# Mutating an antibody Fv against a bacterial DUF4926 protein

The target is a bacterial DUF4926 domain-containing protein: MIKELDTVVLIRDIREYGLASGDIGVVVYSYKNGDSYEVEFVTADGKTLAVLTLTSKEIRPMKNREILHVREIAEVI

The starting Fv, with heavy (HC) and light (LC) chains each numbered sequentially: VH: EVQLVQSGAEVKKPGSSVKVSCKASGGIFLDYIISWVRQAPGQGLEWMGAIMLIKDYANYAQKFQGRVTITADESTSTAYMELSSLRSEDTAVYYCARNDIDDFYFEYWGQGTLVTVSS VL: NFMLTQPHSVSESPGKTVTISCTRSSGSISDNPVQWYQQRPGSAPTTVIYENNKRPSGVPDRFSGSIDSSSNSASLTISGLKTEDEADYYCQSSPSRLGNHIFGGGTKLTVL

A model of the two together, with the target as the first chain:
């Protein structure tokens, strides 16, 4: 079950925001009307890349045995 | 009855800041998201940012990141937008708009606040 | 972010039907609900369509909205045009309830 402040993993690309499957986000809010979450994606320098409303079909919880990797984003203009 | 009442028109010099207020009545203040949308003379609508009131969490358009601050005061049911380092191209009507936290659309709009930046 | 593109202006005679398009640049138009706002000169915008095709209370049923996945676009259709319909119309969509609200550039409707 995904909860507020959980770290979640994107399970598909969202190219309009420079996001790829495997990118890490944080749940800001869980909407009471269903399976919807407000998720923030942040670069290492603390800048918010995107804030998106996503469902459990687009994100999953991190697994206990996962190792975090980094991905450098392409510049979006 | 739901109303969003904004502060009055402002005339500002380049390099200064402006803070526009948006007093909300009707409904439960924390159930909403307040957005700020501006419109330069003869131009279209431009979203600047929003605040999710229950979380006190603001999200900003990239164009305004670093210059805009959106805050709220629950005790007065008032949201604020402060825009710093003003330039002549910041001359616009600034609107606040409200959506229910579960919705994607602006159900109610304030009357608009003209901010004029001139030397 | 994606962009929403509208024609700059449209015109049509009273009693006729006009359609205003709103084309999404990336991702699918069906991914996020589309809204339409009417703005008369000197006034704040008001909602005429939300969630693709729904009308707020008080909006006449001659206003209708639709989306088309094949053209990746939304449409606002106004039938039985009246002179009071002369206004600017904006489409809007957002990937989040908390923003990155994307507006189209606006369409000036002239009723001749």
């Amino acid at each position: 079950m995904i909860k507020e402040l959980d770290t979640v993993v994107l399970i598909r690309d969202i190219r309009e925001y420079g996001l790829a499957s495997g990118d890490i986000g944080v749940v800001v809010y869980s909407y009471k009307n269903g399976d919807s979450y407000e998720v923030e994606f942040v670069t290492a320098d603390g800048k918010t890349l995107a804030v998106l409303t996503l469902t459990s079909k687009e994100i999953r919880p991190m697994k206990n045995r996962e190792i975090l990797h980094v991905r450098e984003i392409a510049e979006v203009i | 009855e739901v109303q969003l009442v904004q502060s009055g028109a402002e005339v500002k010099k380049p390099g200064s800041s402006v803070k526009v207020s948006c007093k909300a009545s009707g409904g439960i203040f924390l159930d909403y998201i307040i957005s700020w949308v501006r419109q330069a003379p003869g131009q279209g609508l431009e979203w600047m940012g929003a605040i999710m009131l229950i979380k006190d969490y603001a999200n900003y358009a990239q164009k305004f990141q670093g210059r805009v601050t959106i805050t709220a005061d629950e005790s007065t049911s008032t949201a604020y937008m402060e825009l710093s380092s003003l330039r002549s191209e910041d001359t616009a009507v600034y609107y606040c708009a409200r959506n229910d936290i579960d919705d994607f659309y602006f159900e109610y709009w304030g009357q608009g606040t003209l901010v004029t930046v001139s030397s | 972010n994606f962009m929403l593109t509208q024609p700059h202006s449209v015109s049509e005679s009273p009693g006729k039907t006009v359609t205003i398009s709103c084309t999404r640049s990336s991702g699918s138009i069906s991914d996020n609900p589309v809204q339409w706002y009417q703005q008369r000169p000197g006034s704040a915008p008001t909602t005429v369509i939300y969630e693709n095709n729904k009308r707020p209370s008080g909006v006449p049923d001659r206003f209708s909205g639709s989306i088309d996945s094949s053209s990746n676009s939304a449409s606002l259709t106004i039938s039985g045009l009246k002179t009071e319909d002369e206004a600017d119309y904006y489409c809007q969509s957002s990937p989040s309830r908390l923003g990155n609200h994307i507006f189209g550039g606006g369409t000036k409707l002239t009723v001749l």

Nothing here is measured in a lab: every structure and outcome is a computed prediction.

## HC K55R

How does HC K55R stack up on binding against the starting design, our first template?

Result: Roughly level in the prediction, so the template stays.

In CDR-H2, HC Lys55 forms a salt bridge with target Glu4 and rests against target Tyr29. Arginine, also long and positively charged, does both jobs, which probably explains the tie.

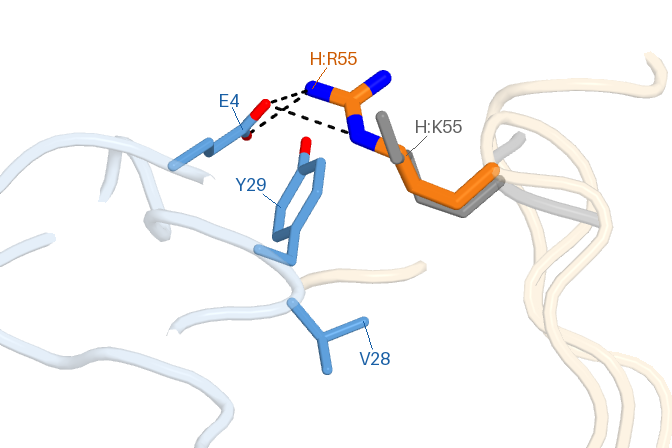
HC K55R, with the old side chain in gray, the new one in orange, and target Glu4, Val28 and Tyr29 in blue. Here and below, any dashes link polar atoms that lie close in one sampled model; only those that persist from model to model count as bonds in the text.

## HC N59V

What does HC N59V do to affinity for the target?

Result: It has no discernible effect on predicted affinity and is set aside.

HC Asn59, also in CDR-H2, lies against target Val51. Valine might suit that nonpolar neighbor, but here it only grazes it.

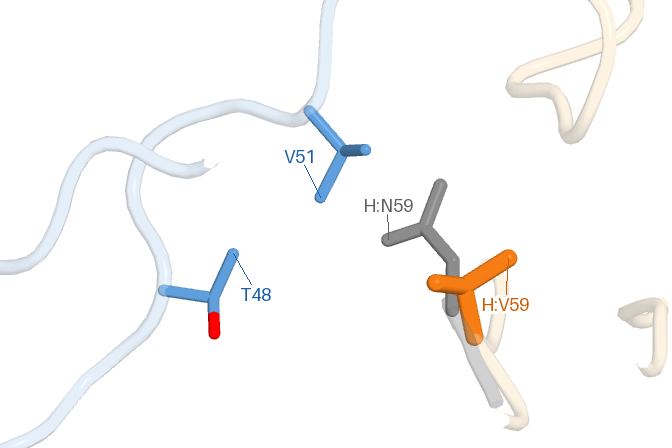
HC N59V beside target Thr48 and Val51.

## HC Y57K/LC P95L

Does HC Y57K/LC P95L make the complex less stable?

Result: No, modelled stability is about the same. The template is unchanged.

HC Tyr57 in CDR-H2 packs against target Val28 and Glu40 and hydrogen-bonds to the latter. Lysine still meets Val28 and forms a salt bridge with Glu40.

In CDR-L3, LC Leu95 keeps proline's contacts with target Tyr17 and Leu52 and its backbone pairing with target Thr53, while also reaching target Glu16. A tie for the pair need not mean that each mutation is neutral.

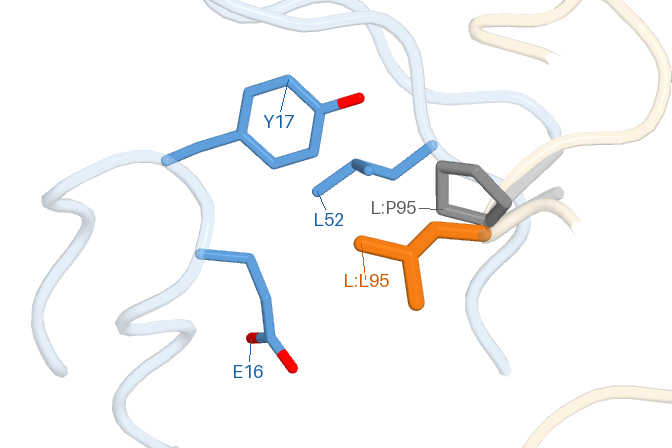
LC P95L with target Glu16, Tyr17 and Leu52.

## LC L98V

If the LC L98V mutant were built, would it beat the template at binding?

Result: Most likely yes, by the prediction. It becomes the template.

LC Leu98 in CDR-L3 touches target Glu38 and Val51. The shorter valine gives up Val51 but stays against Glu38. The backbones of LC Arg97 and Val98 now hydrogen-bond to that glutamate, and LC Ser96 bonds to the backbone of target Val51. Less bulk may let the loop settle against the target's strands.

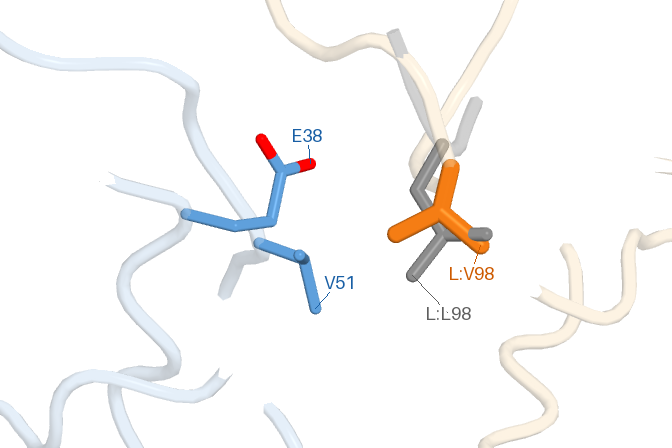
LC L98V with target Glu38 and Val51.

## LC R97K/V98Y

How does LC R97K/V98Y compare with the template on binding?

Result: It is predicted to fall behind, and is dropped.

In the template, LC Arg97 leans on target Tyr31 and LC Val98 on target Glu38. The mutant cannot be placed reliably, so its contacts are unknown. Tyrosine may crowd the loop, but its effect cannot be separated from the lysine's.

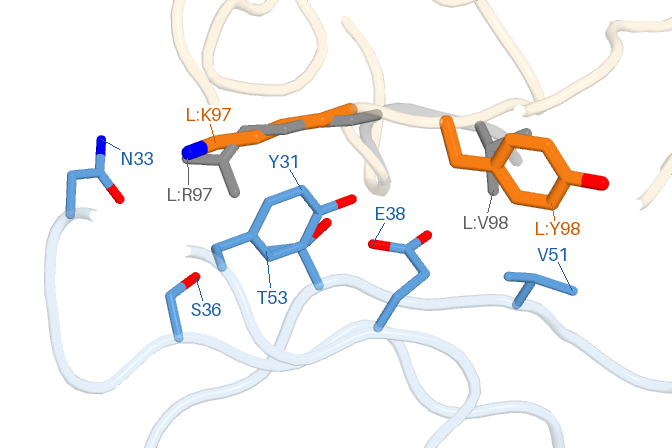
LC R97K/V98Y near target Tyr31, Glu38, Val51 and Thr53.

## HC F104W

What effect does HC F104W have on affinity?

Result: Computed affinity is essentially unchanged, as is the template.

HC Phe104 in CDR-H3 sits against target Thr53, and the larger tryptophan finds no new partner. The hydrogen bonds gained with LC L98V disappear without evident cost, so they may not fully explain that earlier gain.

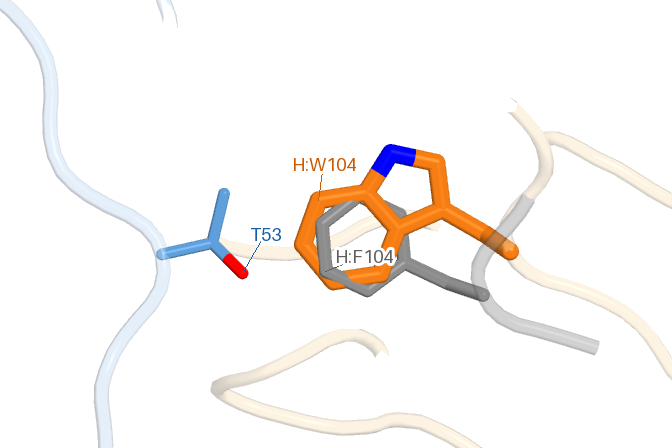
HC F104W next to target Thr53.

## HC F104V/LC G27V

Is the association less stable with HC F104V/LC G27V?

Result: No, predicted stability is similar. Neither mutation is kept.

Shrinking HC Phe104 to valine removes its contact with target Thr53. In CDR-L1, LC Val27 packs against target Glu16, which glycine hardly reached, and LC Ser26 gains a hydrogen bond to that glutamate. These changes may cancel, or both may matter little.

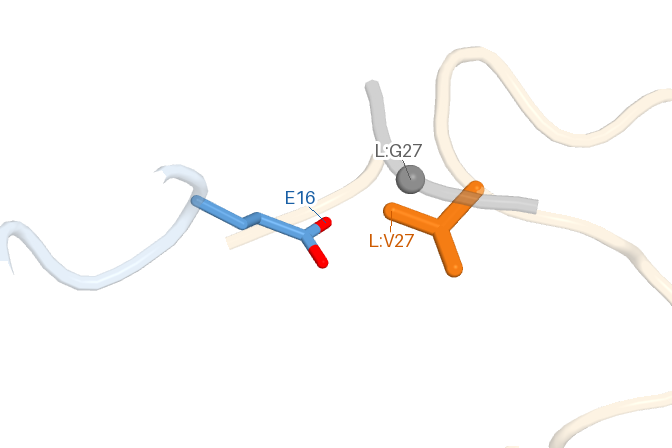
LC G27V next to target Glu16.

## LC R97V

Would LC R97V, once made, bind better than the template?

Result: Probably not; it is predicted to fall short, so arginine stays.

Valine preserves LC Arg97's contact with target Tyr31 and its backbone hydrogen bond to target Thr53, but the backbone bond to target Glu38 is lost. Other mutants shed that bond harmlessly, so valine's short reach may be the better explanation.

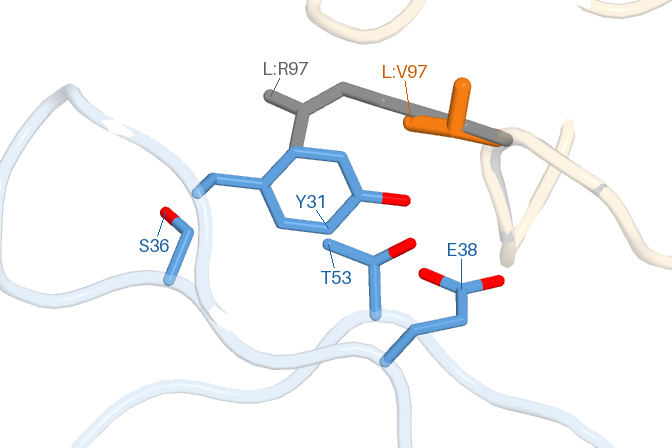
LC R97V with target Tyr31, Ser36, Glu38 and Thr53.

## HC I54V/LC V98F

Where does HC I54V/LC V98F stand against the template on binding?

Result: Behind it, as modelled. The pair is discarded.

HC Val54 in CDR-H2 touches target Tyr29, as isoleucine did. LC Phe98 stays against target Glu38 but loses its backbone hydrogen bond there. Elsewhere, HC Tyr57 stops packing against target Glu40, and HC Phe104 leaves target Thr53. A ring at LC 98 may shift the interface, though the HC mutation could contribute.

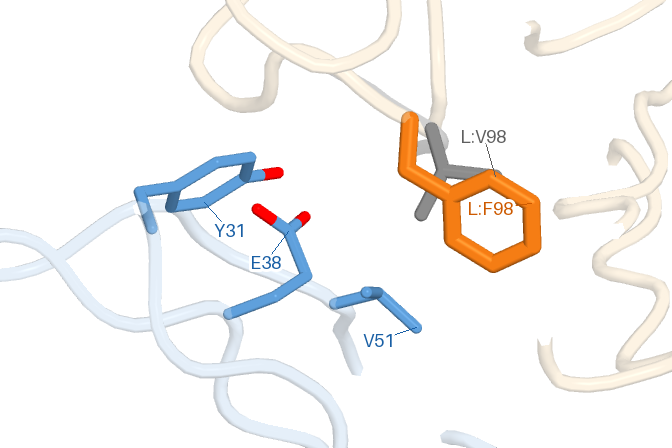
LC V98F with target Tyr31, Glu38 and Val51.

## HC N59M

How does affinity respond to HC N59M?

Result: Predicted affinity decreases, and the template stands.

HC Asn59 contacts target Val51, but the methionine mutant yields no dependable structure to compare. Since valine was tolerated here, length seems a likelier problem than lost polarity.

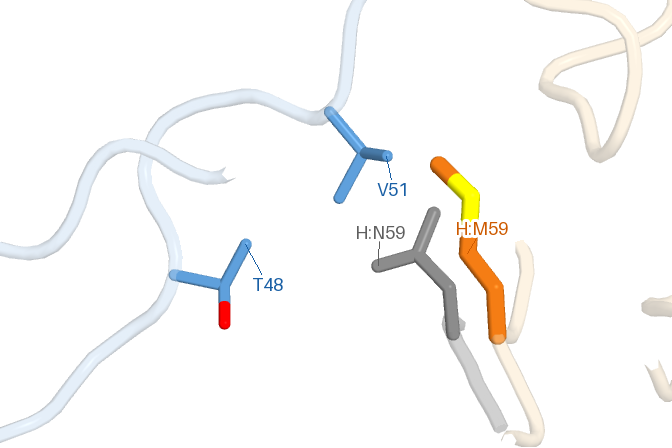
HC N59M beside target Thr48 and Val51.

## HC M52Y/K55Y

Does HC M52Y/K55Y destabilize the complex?

Result: Yes, it is predicted to be far less stable, and the pair is dropped.

HC Met52 and Lys55 both rest on target Tyr29 in the template. The mutant's binding geometry is uncertain, but tyrosine cannot replace lysine's salt bridge to target Glu4, and the new rings may crowd CDR-H2. Either mutation could be responsible.

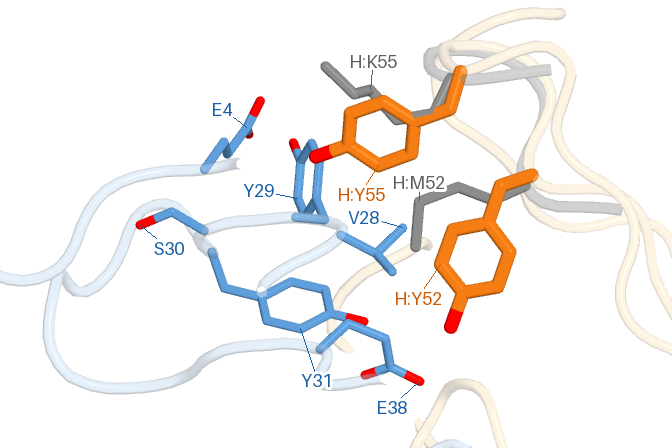
HC M52Y/K55Y laid onto the template's pose, near target Glu4, Tyr29 and Tyr31.

## HC Y57D

If built, would HC Y57D outdo the template at binding?

Result: Probably not; it is expected to fall far short and is not kept.

No trustworthy placement emerges. Aspartate removes the ring that covers target Val28 and would put a negative charge near target Glu40, plausibly turning a hydrogen bond into repulsion.

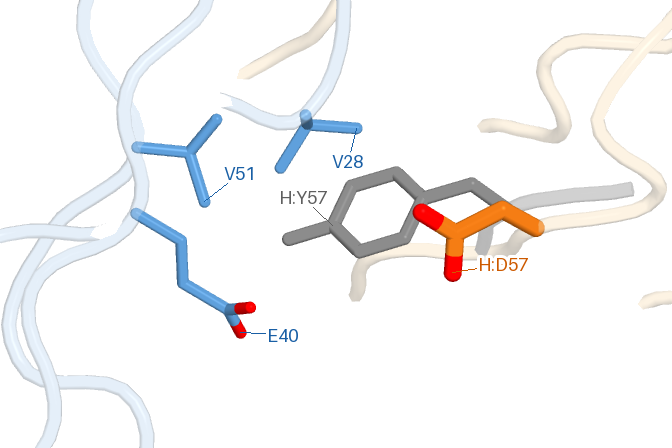
HC Y57D laid onto the template's pose, with target Val28, Glu40 and Val51.

## HC Y57K

How does HC Y57K alone measure up to the template?

Result: Far behind in predicted binding. Tyrosine stays.

Lysine complements the charge of target Glu40, yet this mutant has no convincing bound arrangement, suggesting that tyrosine's broad packing matters. The same mutation was tolerated alongside LC P95L. That partner may have compensated, although the earlier mutant also still carried LC Leu98.

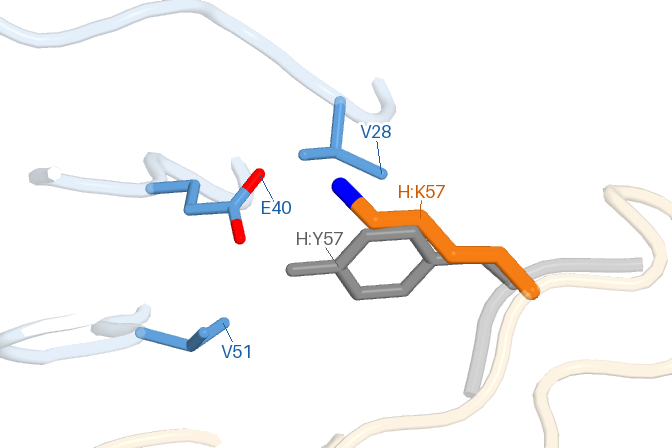
HC Y57K laid onto the template's pose, with target Val28, Glu40 and Val51.

## LC N32Y/P95N

What happens to affinity with LC N32Y/P95N?

Result: Predicted affinity increases greatly, making this the new template.

LC Asn32 in CDR-L1 has no consistent target contact, whereas tyrosine reaches target Thr53, packing against it and hydrogen-bonding to its backbone. LC Asn95 loses proline's contact with target Leu52, keeps those with target Tyr17 and Thr53, and adds a hydrogen bond to target Glu16.

LC Asp31 also no longer sits near the like-charged Glu16. Better polar pairing plausibly helps, but neither mutation can take sole credit.

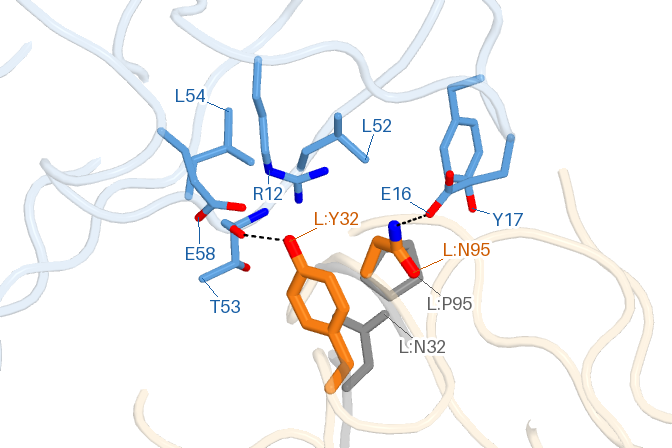
LC N32Y/P95N near target Glu16, Tyr17, Leu52 and Thr53.

## HC N59V/LC R97I

Does HC N59V/LC R97I make the association less stable?

Result: No, the modelled association becomes more stable. Both mutations are kept.

HC Val59 lies against target Val51, as asparagine did. LC Ile97 gives up the hydrogen bond that arginine makes to target Ser36 in this template. It retains the contact with target Tyr31 and the backbone bond to target Thr53, and now packs against that threonine too.

Isoleucine may supply reach that valine lacked at LC 97. However, HC N59V was tried alone only in an older template, so the credit stays with the pair.

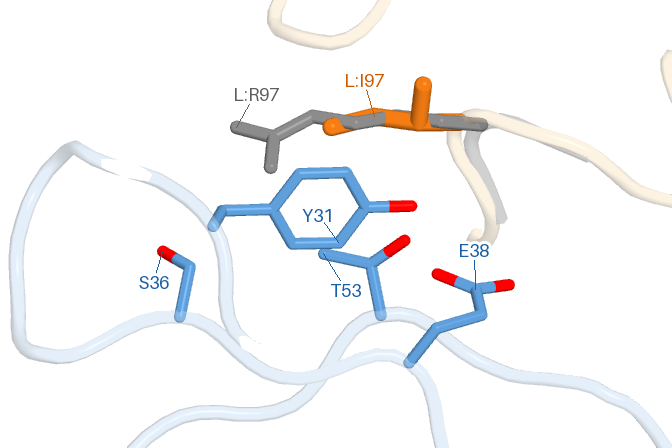
LC R97I with target Tyr31, Ser36, Glu38 and Thr53.

## HC N59V with LC N32Y/P95N/R97I/L98V

These mutations together give the best design, which has a confidently modelled interface and is predicted to bind far better than the start.

Its sequence: VH: EVQLVQSGAEVKKPGSSVKVSCKASGGIFLDYIISWVRQAPGQGLEWMGAIMLIKDYAVYAQKFQGRVTITADESTSTAYMELSSLRSEDTAVYYCARNDIDDFYFEYWGQGTLVTVSS VL: NFMLTQPHSVSESPGKTVTISCTRSSGSISDYPVQWYQQRPGSAPTTVIYENNKRPSGVPDRFSGSIDSSSNSASLTISGLKTEDEADYYCQSSNSIVGNHIFGGGTKLTVL

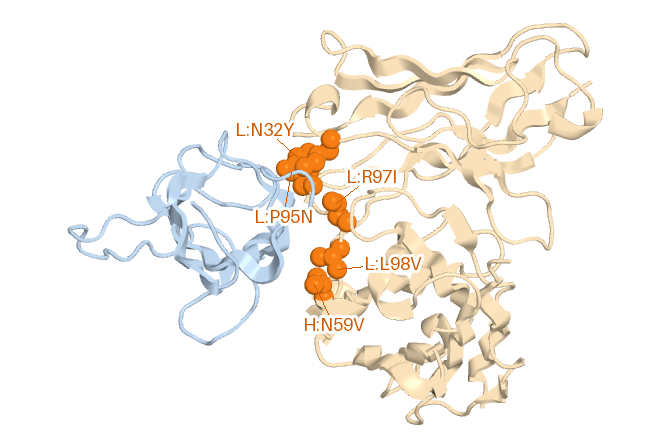
The final complex, with the target pale blue, the binder pale orange and the mutated side chains as orange spheres.

## What this target wants

On the heavy chain, the predictions favor keeping tyrosine at HC 57, against target Val28, Glu40 and Val51, and a positive side chain at HC 55 for target Glu4. Nonpolar HC Met52, Ile54 and Ile101 cover the patch formed by target Tyr29 and Tyr31. HC 59 suits compact asparagine or valine, while HC 104 appears tolerant.

On the light chain, they favor a CDR-L3 that hydrogen-bonds along the target's strands, with LC Ser96 meeting target Glu38 and Val51, and a small valine at LC 98. LC Tyr32 and Asn95 are favored together, offering hydrogen bonds to target Thr53 and Glu16. LC Ile97, paired with HC Val59, provides nonpolar contact with target Tyr31 and Thr53.

The predictions argue against a lone swap to aspartate or lysine at HC 57, methionine at HC 59, valine at LC 97, and tyrosines at both HC 52 and 55. Aromatic rings at LC 98 also look unfavorable, though that evidence comes only from double mutants.